Side-chain substitutions in a nanobody against a fungal glutaredoxin domain

Target sequence: MPVKKLLLDLIQKNSTMVFSKSYCPFCNTAKKALSQHKYDFKALELDLEPNGDKIQAQLQALTGQTTVPNIFINQKHIGGCDALLKKLSLENV

Starting nanobody sequence: EVQLVESGGGLVQAGESLRLSCAASGSLSPISVMGWYRQPPGKQREGVAAILRDGNKNYAESVKGRFAISKANAKNTVYLQMNSLRPEDTAVYYCKVMDSFDIYWGQGTQVTVSS

Backbone model:
């Protein structure tokens, strides 16, 4: 399926990958935290993608997570905003 | 506009305690993370302790068991209880607050631990 291949390619090609919705405050918090800690990241805004619902369904199948932001670092699933904030909470800025 | 007011720093002897506090005021959205960083003389700033909105806490290994972070949600205030202080804890301590829009830093408070 093209959606699953797109999803896996994005995760593989980007050291930090954020599946996001453009209006979501937690997504914006996650992106701000990543930028503050000097992470290069790619975001895909699911609400703006033609196949956003299918991509989100594939994310749930892959990770068990139904929510955004849905974050991968070095191809490992980190989780959502709270998981990211915990990982970053003591890192130097 | 958001303001952070830090207090509680000072000069103490090794083995003594200090309690830092940081009150956040102004137009804040719900706070995601509150925490403390420190910058020892001639070194990079390092994370000390953080408390997340769900109450989960994180500590640097060098302070674990000696420092305790807590918060008063109604006052948007974070505290750092620093016990059994050592000369190597000497640093400028900075409050950090993150809400859903931005990250805010205090101006810092000096903690000096003499031997």
């Amino acid at each position: 399926m093209p959606v699953k291949k797109l999803l896996l390619d994005l995760i593989q090609k980007n050291s930090t990958m954020v599946f996001s919705k453009s209006y979501c405050p937690f997504c914006n918090t996650a992106k701000k935290a990543l930028s503050q800690h000097k992470y290069d990241f790619k975001a895909l805004e699911l609400d703006l993608e033609p196949n956003g619902d299918k991509i989100q369904a594939q994310l749930q199948a892959l990770t068990g997570q139904t929510t955004v932001p849905n974050i991968f670092i070095n191809q490992k699933h980190i989780g959502g905003c709270d998981a990211l904030l915990k990982k970053l909470s003591l890192e130097n800025v | 506009e958001v303001q952070l007011v830090e207090s509680g720093g000072g000069l103490v002897q090794a083995g003594e305690s200090l309690r830092l506090s940081c009150a956040a005021s102004g137009s804040l959205s719900p706070i995601s993370v509150m925490g403390w960083y420190r910058q020892p003389p001639g070194k990079q700033r390092e994370g000390v302790a953080a408390i997340l909105r769900d109450g989960n806490k994180n500590y640097a290994e060098s302070v674990k068991g000696r420092f305790a972070i807590s918060k008063a949600n109604a006052k948007n205030t974070v505290y750092l209880q620093m016990n059994s202080l050592r000369p190597e804890d000497t640093a400028v301590y900075y409050c950090k607050v993150m809400d859903s829009f931005d990250i805010y830093w205090g101006q810092g408070t000096q903690v000096t631990v003499s031997s």

The target was a glutaredoxin domain-containing protein, or possibly one domain of it, from a fungus of uncertain classification. All structures and binding outcomes described here were computed, not measured. Numbering runs sequentially along each chain and follows no antibody scheme.

The site comprised a helical stretch of the target around F26 to Q36, another from C81 to S89, and the loop from L90 to V93. In the starting design, the binder's CDR2 lay against target F26, D82 and L85 to L90, while V33 in CDR1 touched target L85. CDR3 reached target A33, Q36 and L85, and framework residues Y37, R45 and W105 met the target's S89 and the loop beyond.

Mutant 1 combined R to N at position 53, N to Q at position 56 and Y to W at position 59, all in CDR2. Its predicted hold on the target was far weaker than that of the starting design. Binder R53 had packed against target F26 and formed a salt bridge with D82, N56 had hydrogen-bonded to target K86, and Y59 had only grazed target L90. The mutant could not be placed reliably. A short, neutral asparagine cannot replace arginine's reach or charge, although any of the substitutions could have been responsible.

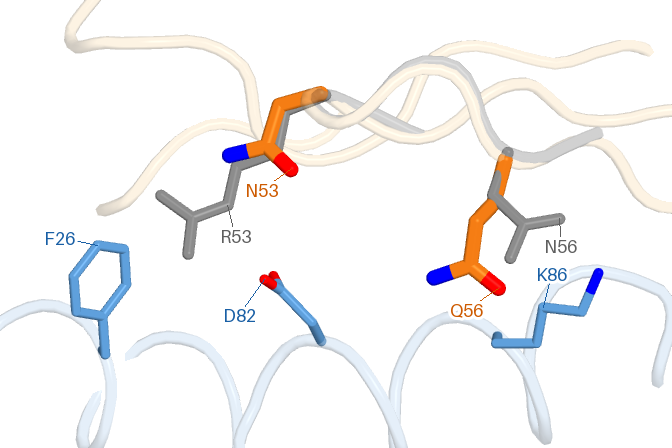
N to Q at 56 and R to N at 53 near target F26, D82 and K86, with old side chains gray, new ones orange and target residues blue. Throughout, dashed lines are the polar contacts of just the one model drawn; a bond that most other predictions lack is treated as absent in the text.

Mutant 2 carried L to A at position 52 in CDR2 and D to E at position 102 in CDR3. Its complex was predicted to be much looser than that of the best design so far. No dependable binding geometry emerged. Binder L52 had rested on target L85 and K86, whereas D102 had scarcely reached target K32, so the nonpolar packing removed by alanine was the likelier cause.

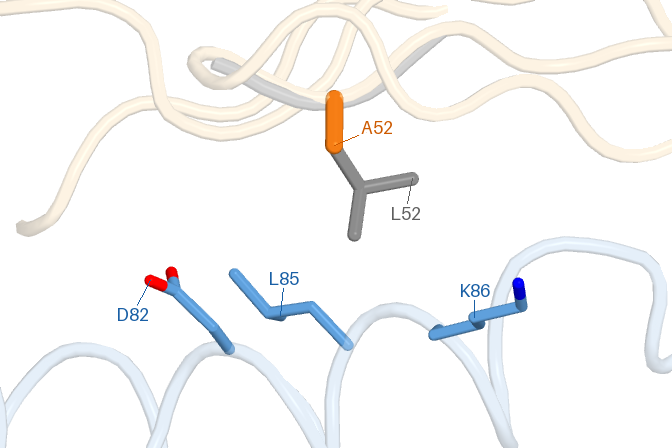
L to A at 52, overlaid on the earlier pose, with target D82, L85 and K86.

Mutant 3 changed CDR2 by L to Y at position 52 and R to I at position 53. Predicted binding trailed far behind that of the best design so far. The mutant's position on the target was uncertain. Tyrosine may have been too bulky for leucine's place against target L85 and K86, and isoleucine could not pair with target D82 as arginine had.

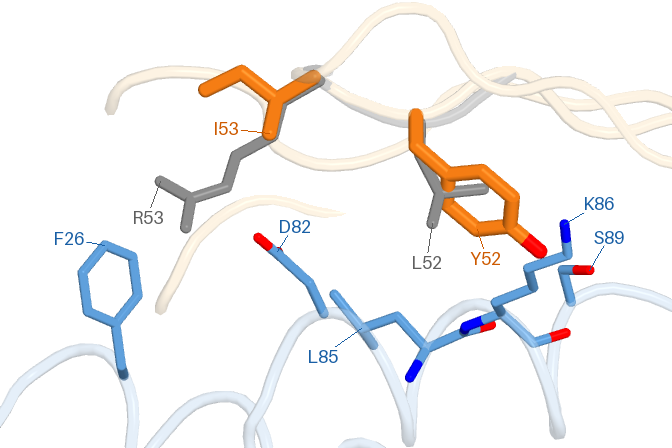
L to Y at 52 and R to I at 53, overlaid on the earlier pose, with target F26, D82, L85, K86 and S89.

Mutant 4 altered CDR3 by S to I at position 100, F to Y at position 101 and I to L at position 103. The computed result was a loss in affinity. Binder S100 and F101 had only brushed target T29 and K32. Now I100 packed against target P25 and F26, its backbone hydrogen-bonded to T29, and the backbone of Y101 bonded to target K32. L103 kept the contact with target Q36. These added contacts did not explain the loss.

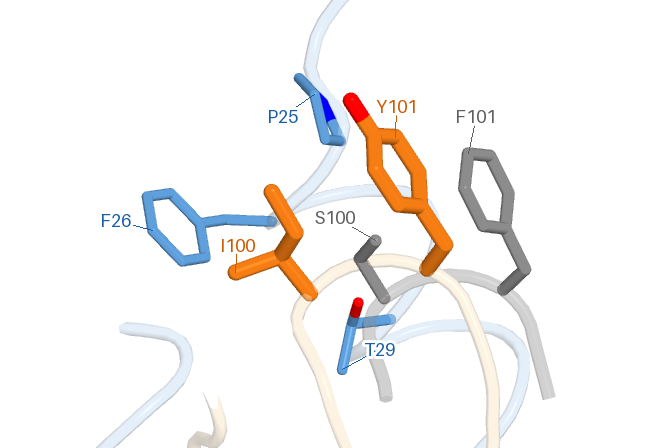
S to I at 100 and F to Y at 101, with target P25, F26 and T29.

Mutant 5 paired R to K at position 53 with N to I at position 58. Its modelled binding was severely impaired. No trustworthy pose was found. Lysine preserved the charge that had paired with target D82, though not arginine's flat, hydrogen-bonding tip. Binder N58, in CDR2, had lain against target L90 and hydrogen-bonded to S89, a bond that an isoleucine side chain cannot make.

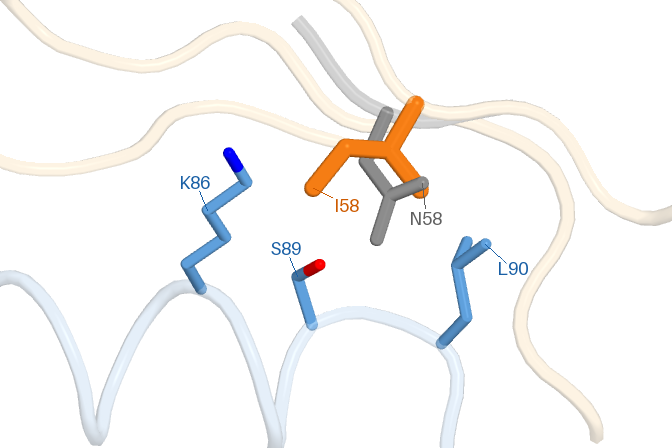
N to I at 58, with target K86, S89 and L90.

Mutant 6 carried L to H at position 52 and F to I at position 101. Its hold on the target was predicted to be far weaker. It too lacked a reliable pose. Because binder F101 had hardly met target K32, suspicion fell mainly on histidine, a polar ring replacing the leucine that had covered target L85 and the hydrocarbon stem of K86.

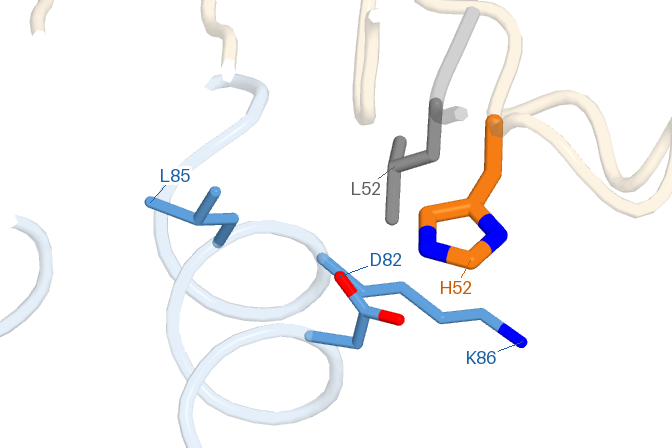
L to H at 52, with target D82, L85 and K86.

Mutant 7 combined N to Q at position 56, N to M at position 58 and M to V at position 98. The predicted complex was much looser than with the best design so far. Its geometry remained unresolved. The binder's asparagines had hydrogen-bonded to target K86 and S89, and M98 in CDR3 had packed against target A33 and L85. Methionine lacks the amide at 58 and valine has less reach at 98, but the effects could not be separated.

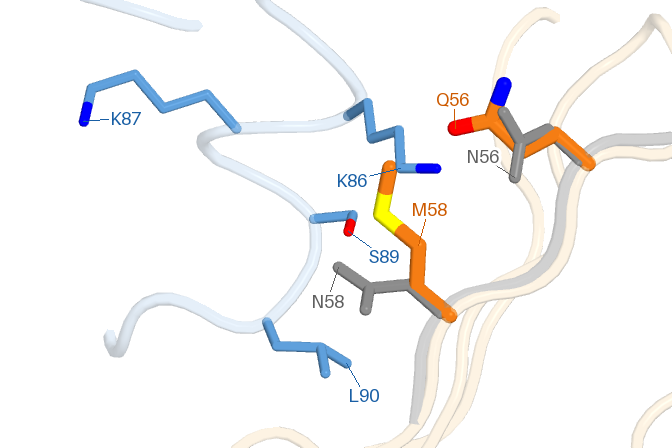
N to M at 58 and N to Q at 56, overlaid on the earlier pose, with target K86, K87, S89 and L90.

Mutant 8 carried D to N at both positions 99 and 102 in CDR3. Its computed binding resembled that of the best design so far. Before and after, these residues only skimmed target T29 and K32, respectively, which suggested that their charges contributed little. The substitutions were not kept.

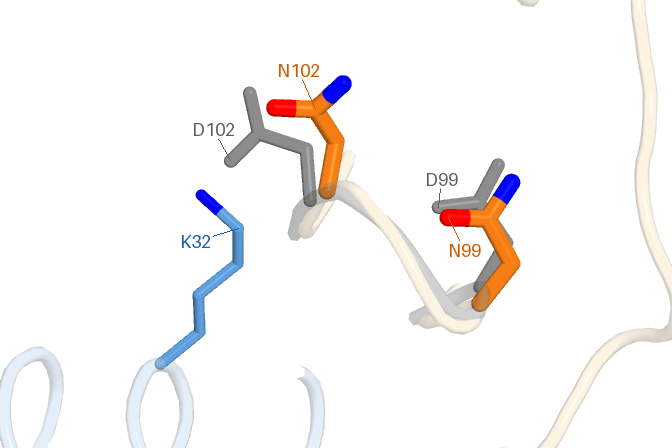
D to N at 102 and at 99, with target K32.

Mutant 9 had a single substitution in CDR2, K to T at position 57. No appreciable change in affinity was predicted. Lysine and threonine alike made only glancing contact with target K86, as befitted a position at the margin of the interface. The starting design remained the best so far.

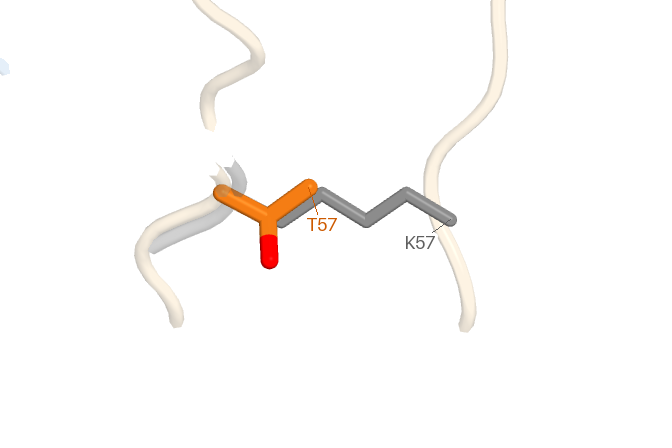
K to T at 57, with no target residue near enough to be drawn.

Mutant 10 combined L to I at position 52, K to T at position 57 and F to D at position 101. Predicted binding improved, and it became the best design so far. Binder I52 retained leucine's packing against target L85 and K86, while R53 and D54 now packed against target D82. T57 and D101 stayed at the fringe, near target K86 and K32. Since threonine alone had been neutral, the gain probably involved isoleucine's different branching, an acidic side chain near K32, or both.

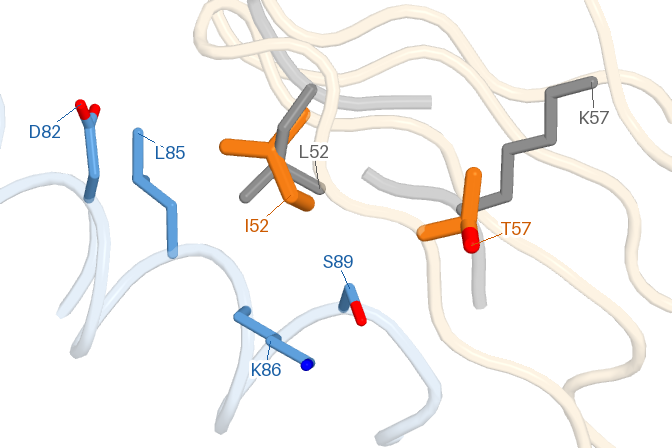
L to I at 52 and K to T at 57, with target D82, L85, K86 and S89.

Mutant 11 carried N to Q at position 58 and S to A at position 100. Its modelled hold was far weaker than that of mutant 10. No pose could be assigned with confidence. Binder N58 had hydrogen-bonded to target S89 and the backbone of K86, while packing against K86 and L90. Glutamine's extra methylene may have misplaced the amide. Binder S100 had only lightly touched target T29 and K32, but a role for its hydroxyl could not be excluded.

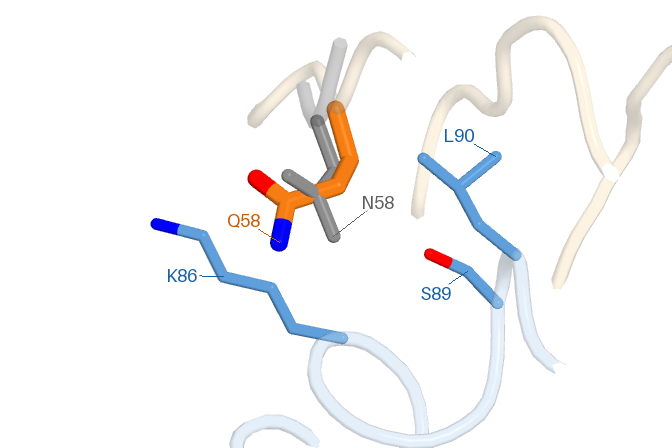
N to Q at 58, with target K86, S89 and L90.

Mutant 12 changed CDR2 by R to Y at position 53 and D to S at position 54. The complex was predicted to be tighter, and both substitutions were carried forward. Binder Y53 gave up the salt bridge but packed against target F26, C81, D82 and L85 and hydrogen-bonded to the backbone of D82. Binder D54 had placed a negative charge beside target D82, whereas S54 formed a hydrogen bond to it. In addition, binder I31 in CDR1 gained contact with target P25, F26 and T29, although M98 lost target L85. Broader packing and relief of repulsion were both plausible contributors.

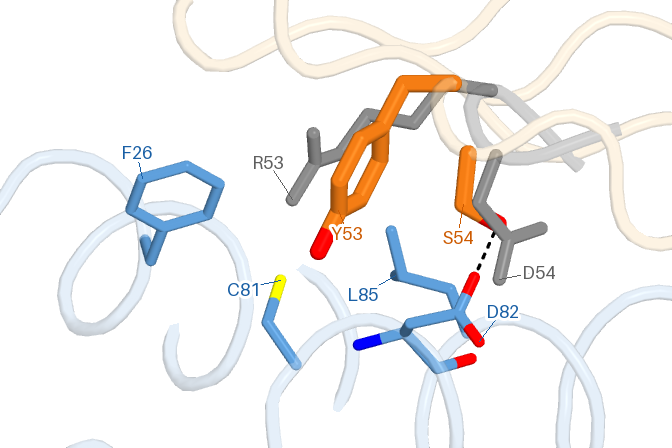
R to Y at 53 and D to S at 54, with target F26, C81, D82 and L85.

Mutant 13 had only M to F at position 98. Its predicted binding surpassed that of mutant 12, making it the best design so far. Methionine had by then packed only against target A33, whereas phenylalanine covered T29, K32, A33 and L85. Binder Y37 gained packing against target E91 and S100 against T29, and D101 exchanged a backbone hydrogen bond to target K32 for packing against it. The broad, nonpolar ring apparently filled the space between the helices better.

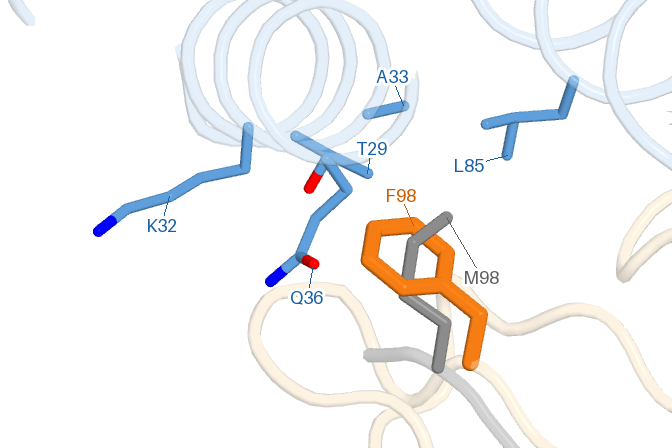
M to F at 98, with target T29, K32, A33, Q36 and L85.

Mutant 14 carried S to Y at position 100 and I to N at position 103. The calculation gave a large loss in affinity relative to mutant 13. Binder S100 had packed against target T29, and I103 against target Q36 and V93. Neither replacement made a consistent contact, the binder shifted, and the salt bridge between binder D101 and target K32 disappeared. Added bulk at 100 or lost nonpolar surface at 103 could have unseated CDR3.

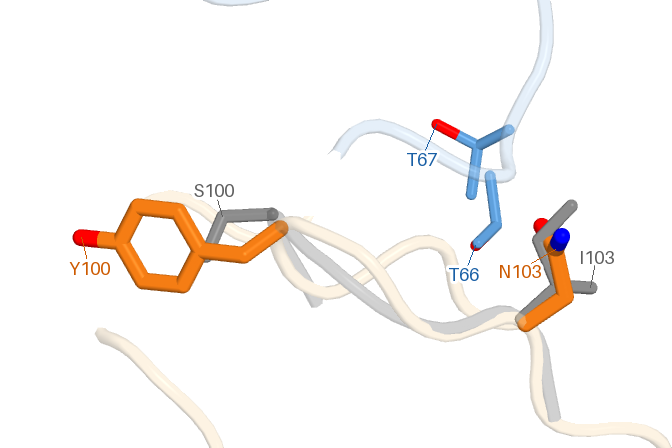
I to N at 103 and S to Y at 100, with the earlier binder overlaid on the new pose and target T66 and T67 drawn.

Mutant 15 had N to T at position 56. Its computed binding was essentially unchanged. Binder N56, now hydrogen-bonded to target D82, gave way to a threonine that packed against target K86. One contact seemingly compensated for the other, and asparagine was retained.

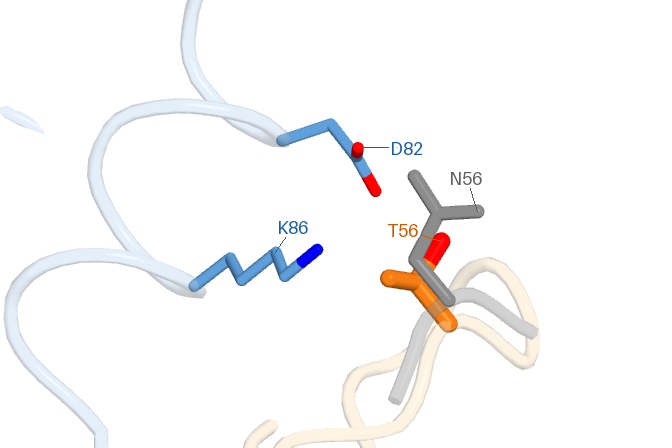
N to T at 56, with target D82 and K86.

Mutant 16 had V to T at position 33 in CDR1. Its predicted hold on the target was about the same. Valine had packed against target L85, while the similarly shaped but more polar threonine only brushed L85 and S89. That packing therefore seemed a minor contribution, though valine stayed.

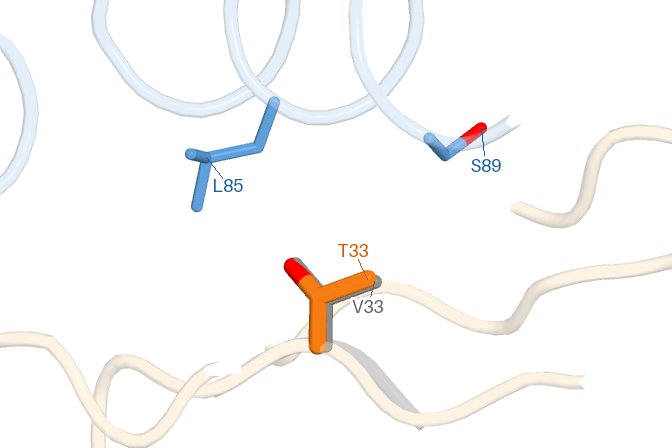
V to T at 33, with target L85 and S89.

Mutant 17 combined Y to F at position 53 with S to D at position 100. Its modelled complex was much looser than that of the best design so far. Binder F53 still packed against target F26, D82 and L85, but lacked the hydrogen bond to the D82 backbone. Binder D100 formed a salt bridge with target K32 in place of packing against T29, and F98 lost T29 too. The new charge pair evidently did not offset the missing hydroxyl, the disturbed packing, or both.

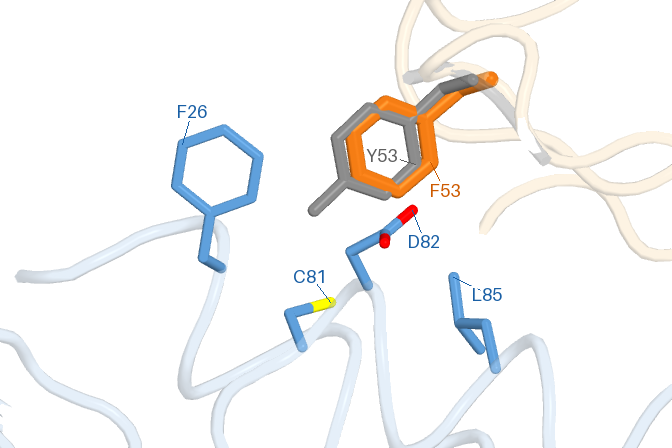
Y to F at 53, with target F26, C81, D82 and L85.

Mutant 18 carried V to I at position 33 and S to Q at position 100. Predicted binding trailed that of the best design so far. Binder I33 added target S89 to its contact with L85, and F98 gained target Q36. However, Q100 only grazed target T29 and K32, and binder I31 lost target P25, F26 and T29. Either larger side chain might have eased CDR1 away from that helix.

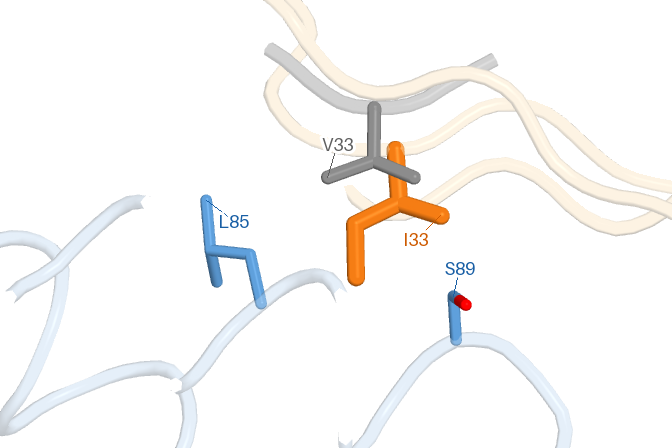
V to I at 33, with target L85 and S89.

Mutant 19 paired F to Y at position 98 with S to Y at position 100. A large loss in affinity was predicted. Binder Y98 hydrogen-bonded to target Q36 and the backbone of T29 and A33. It packed against A33, Q36 and L85, but no longer against T29 or K32. Binder Y100 touched target T29, as serine had. The contacts gave no clear explanation, though the hydroxyl at 98 or the bulk at 100 may have fitted poorly.

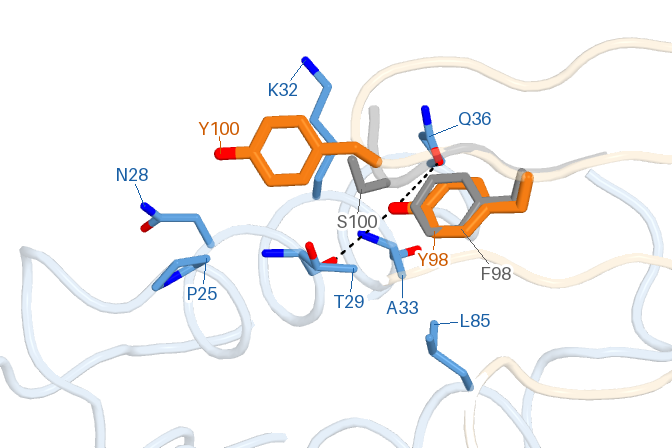
F to Y at 98 and S to Y at 100, with target P25, N28, T29, K32, A33, Q36 and L85.

The best design overall was mutant 13, which carried I52, Y53, S54, T57, F98 and D101. It was predicted to bind far better than the starting design, with a confidently modelled interface.

Final nanobody sequence: EVQLVESGGGLVQAGESLRLSCAASGSLSPISVMGWYRQPPGKQREGVAAIIYSGNTNYAESVKGRFAISKANAKNTVYLQMNSLRPEDTAVYYCKVFDSDDIYWGQGTQVTVSS

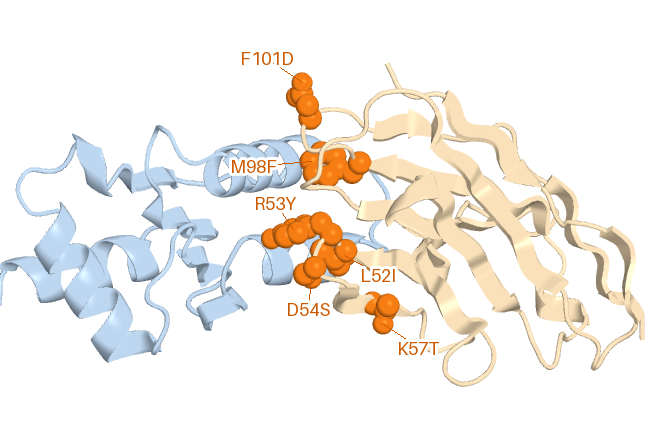
The final complex, with the target pale blue, the binder pale orange and side chains that differ from the start as orange spheres.

The predictions favored nonpolar packing around target L85, bordered by well-placed polar groups. The clearest preference, from a single substitution, was phenylalanine at binder position 98, spanning target T29, K32, A33 and L85. In CDR2 they favored a branched aliphatic residue at 52 against target L85 and K86, tyrosine at 53 against target F26 and the D82 backbone, a small neutral hydrogen-bonding residue at 54 beside D82, and asparagine at 58 for target K86 and S89. Binder I31 covered target P25, F26 and T29, D101 paired with target K32, I103 and W105 met target V93, and Y37 bonded to the backbone of target S89 and E91. Modest changes at binder positions 33, 56, 57, 99 and 102 were tolerated.

The predictions argued against alanine or a ring at binder position 52, an acidic side chain at 54, and any tested replacement of N58, S100 or I103. These cautions came from mutants with several substitutions, so none was isolated. Extra hydrogen bonds or salt bridges did not by themselves ensure better predicted binding.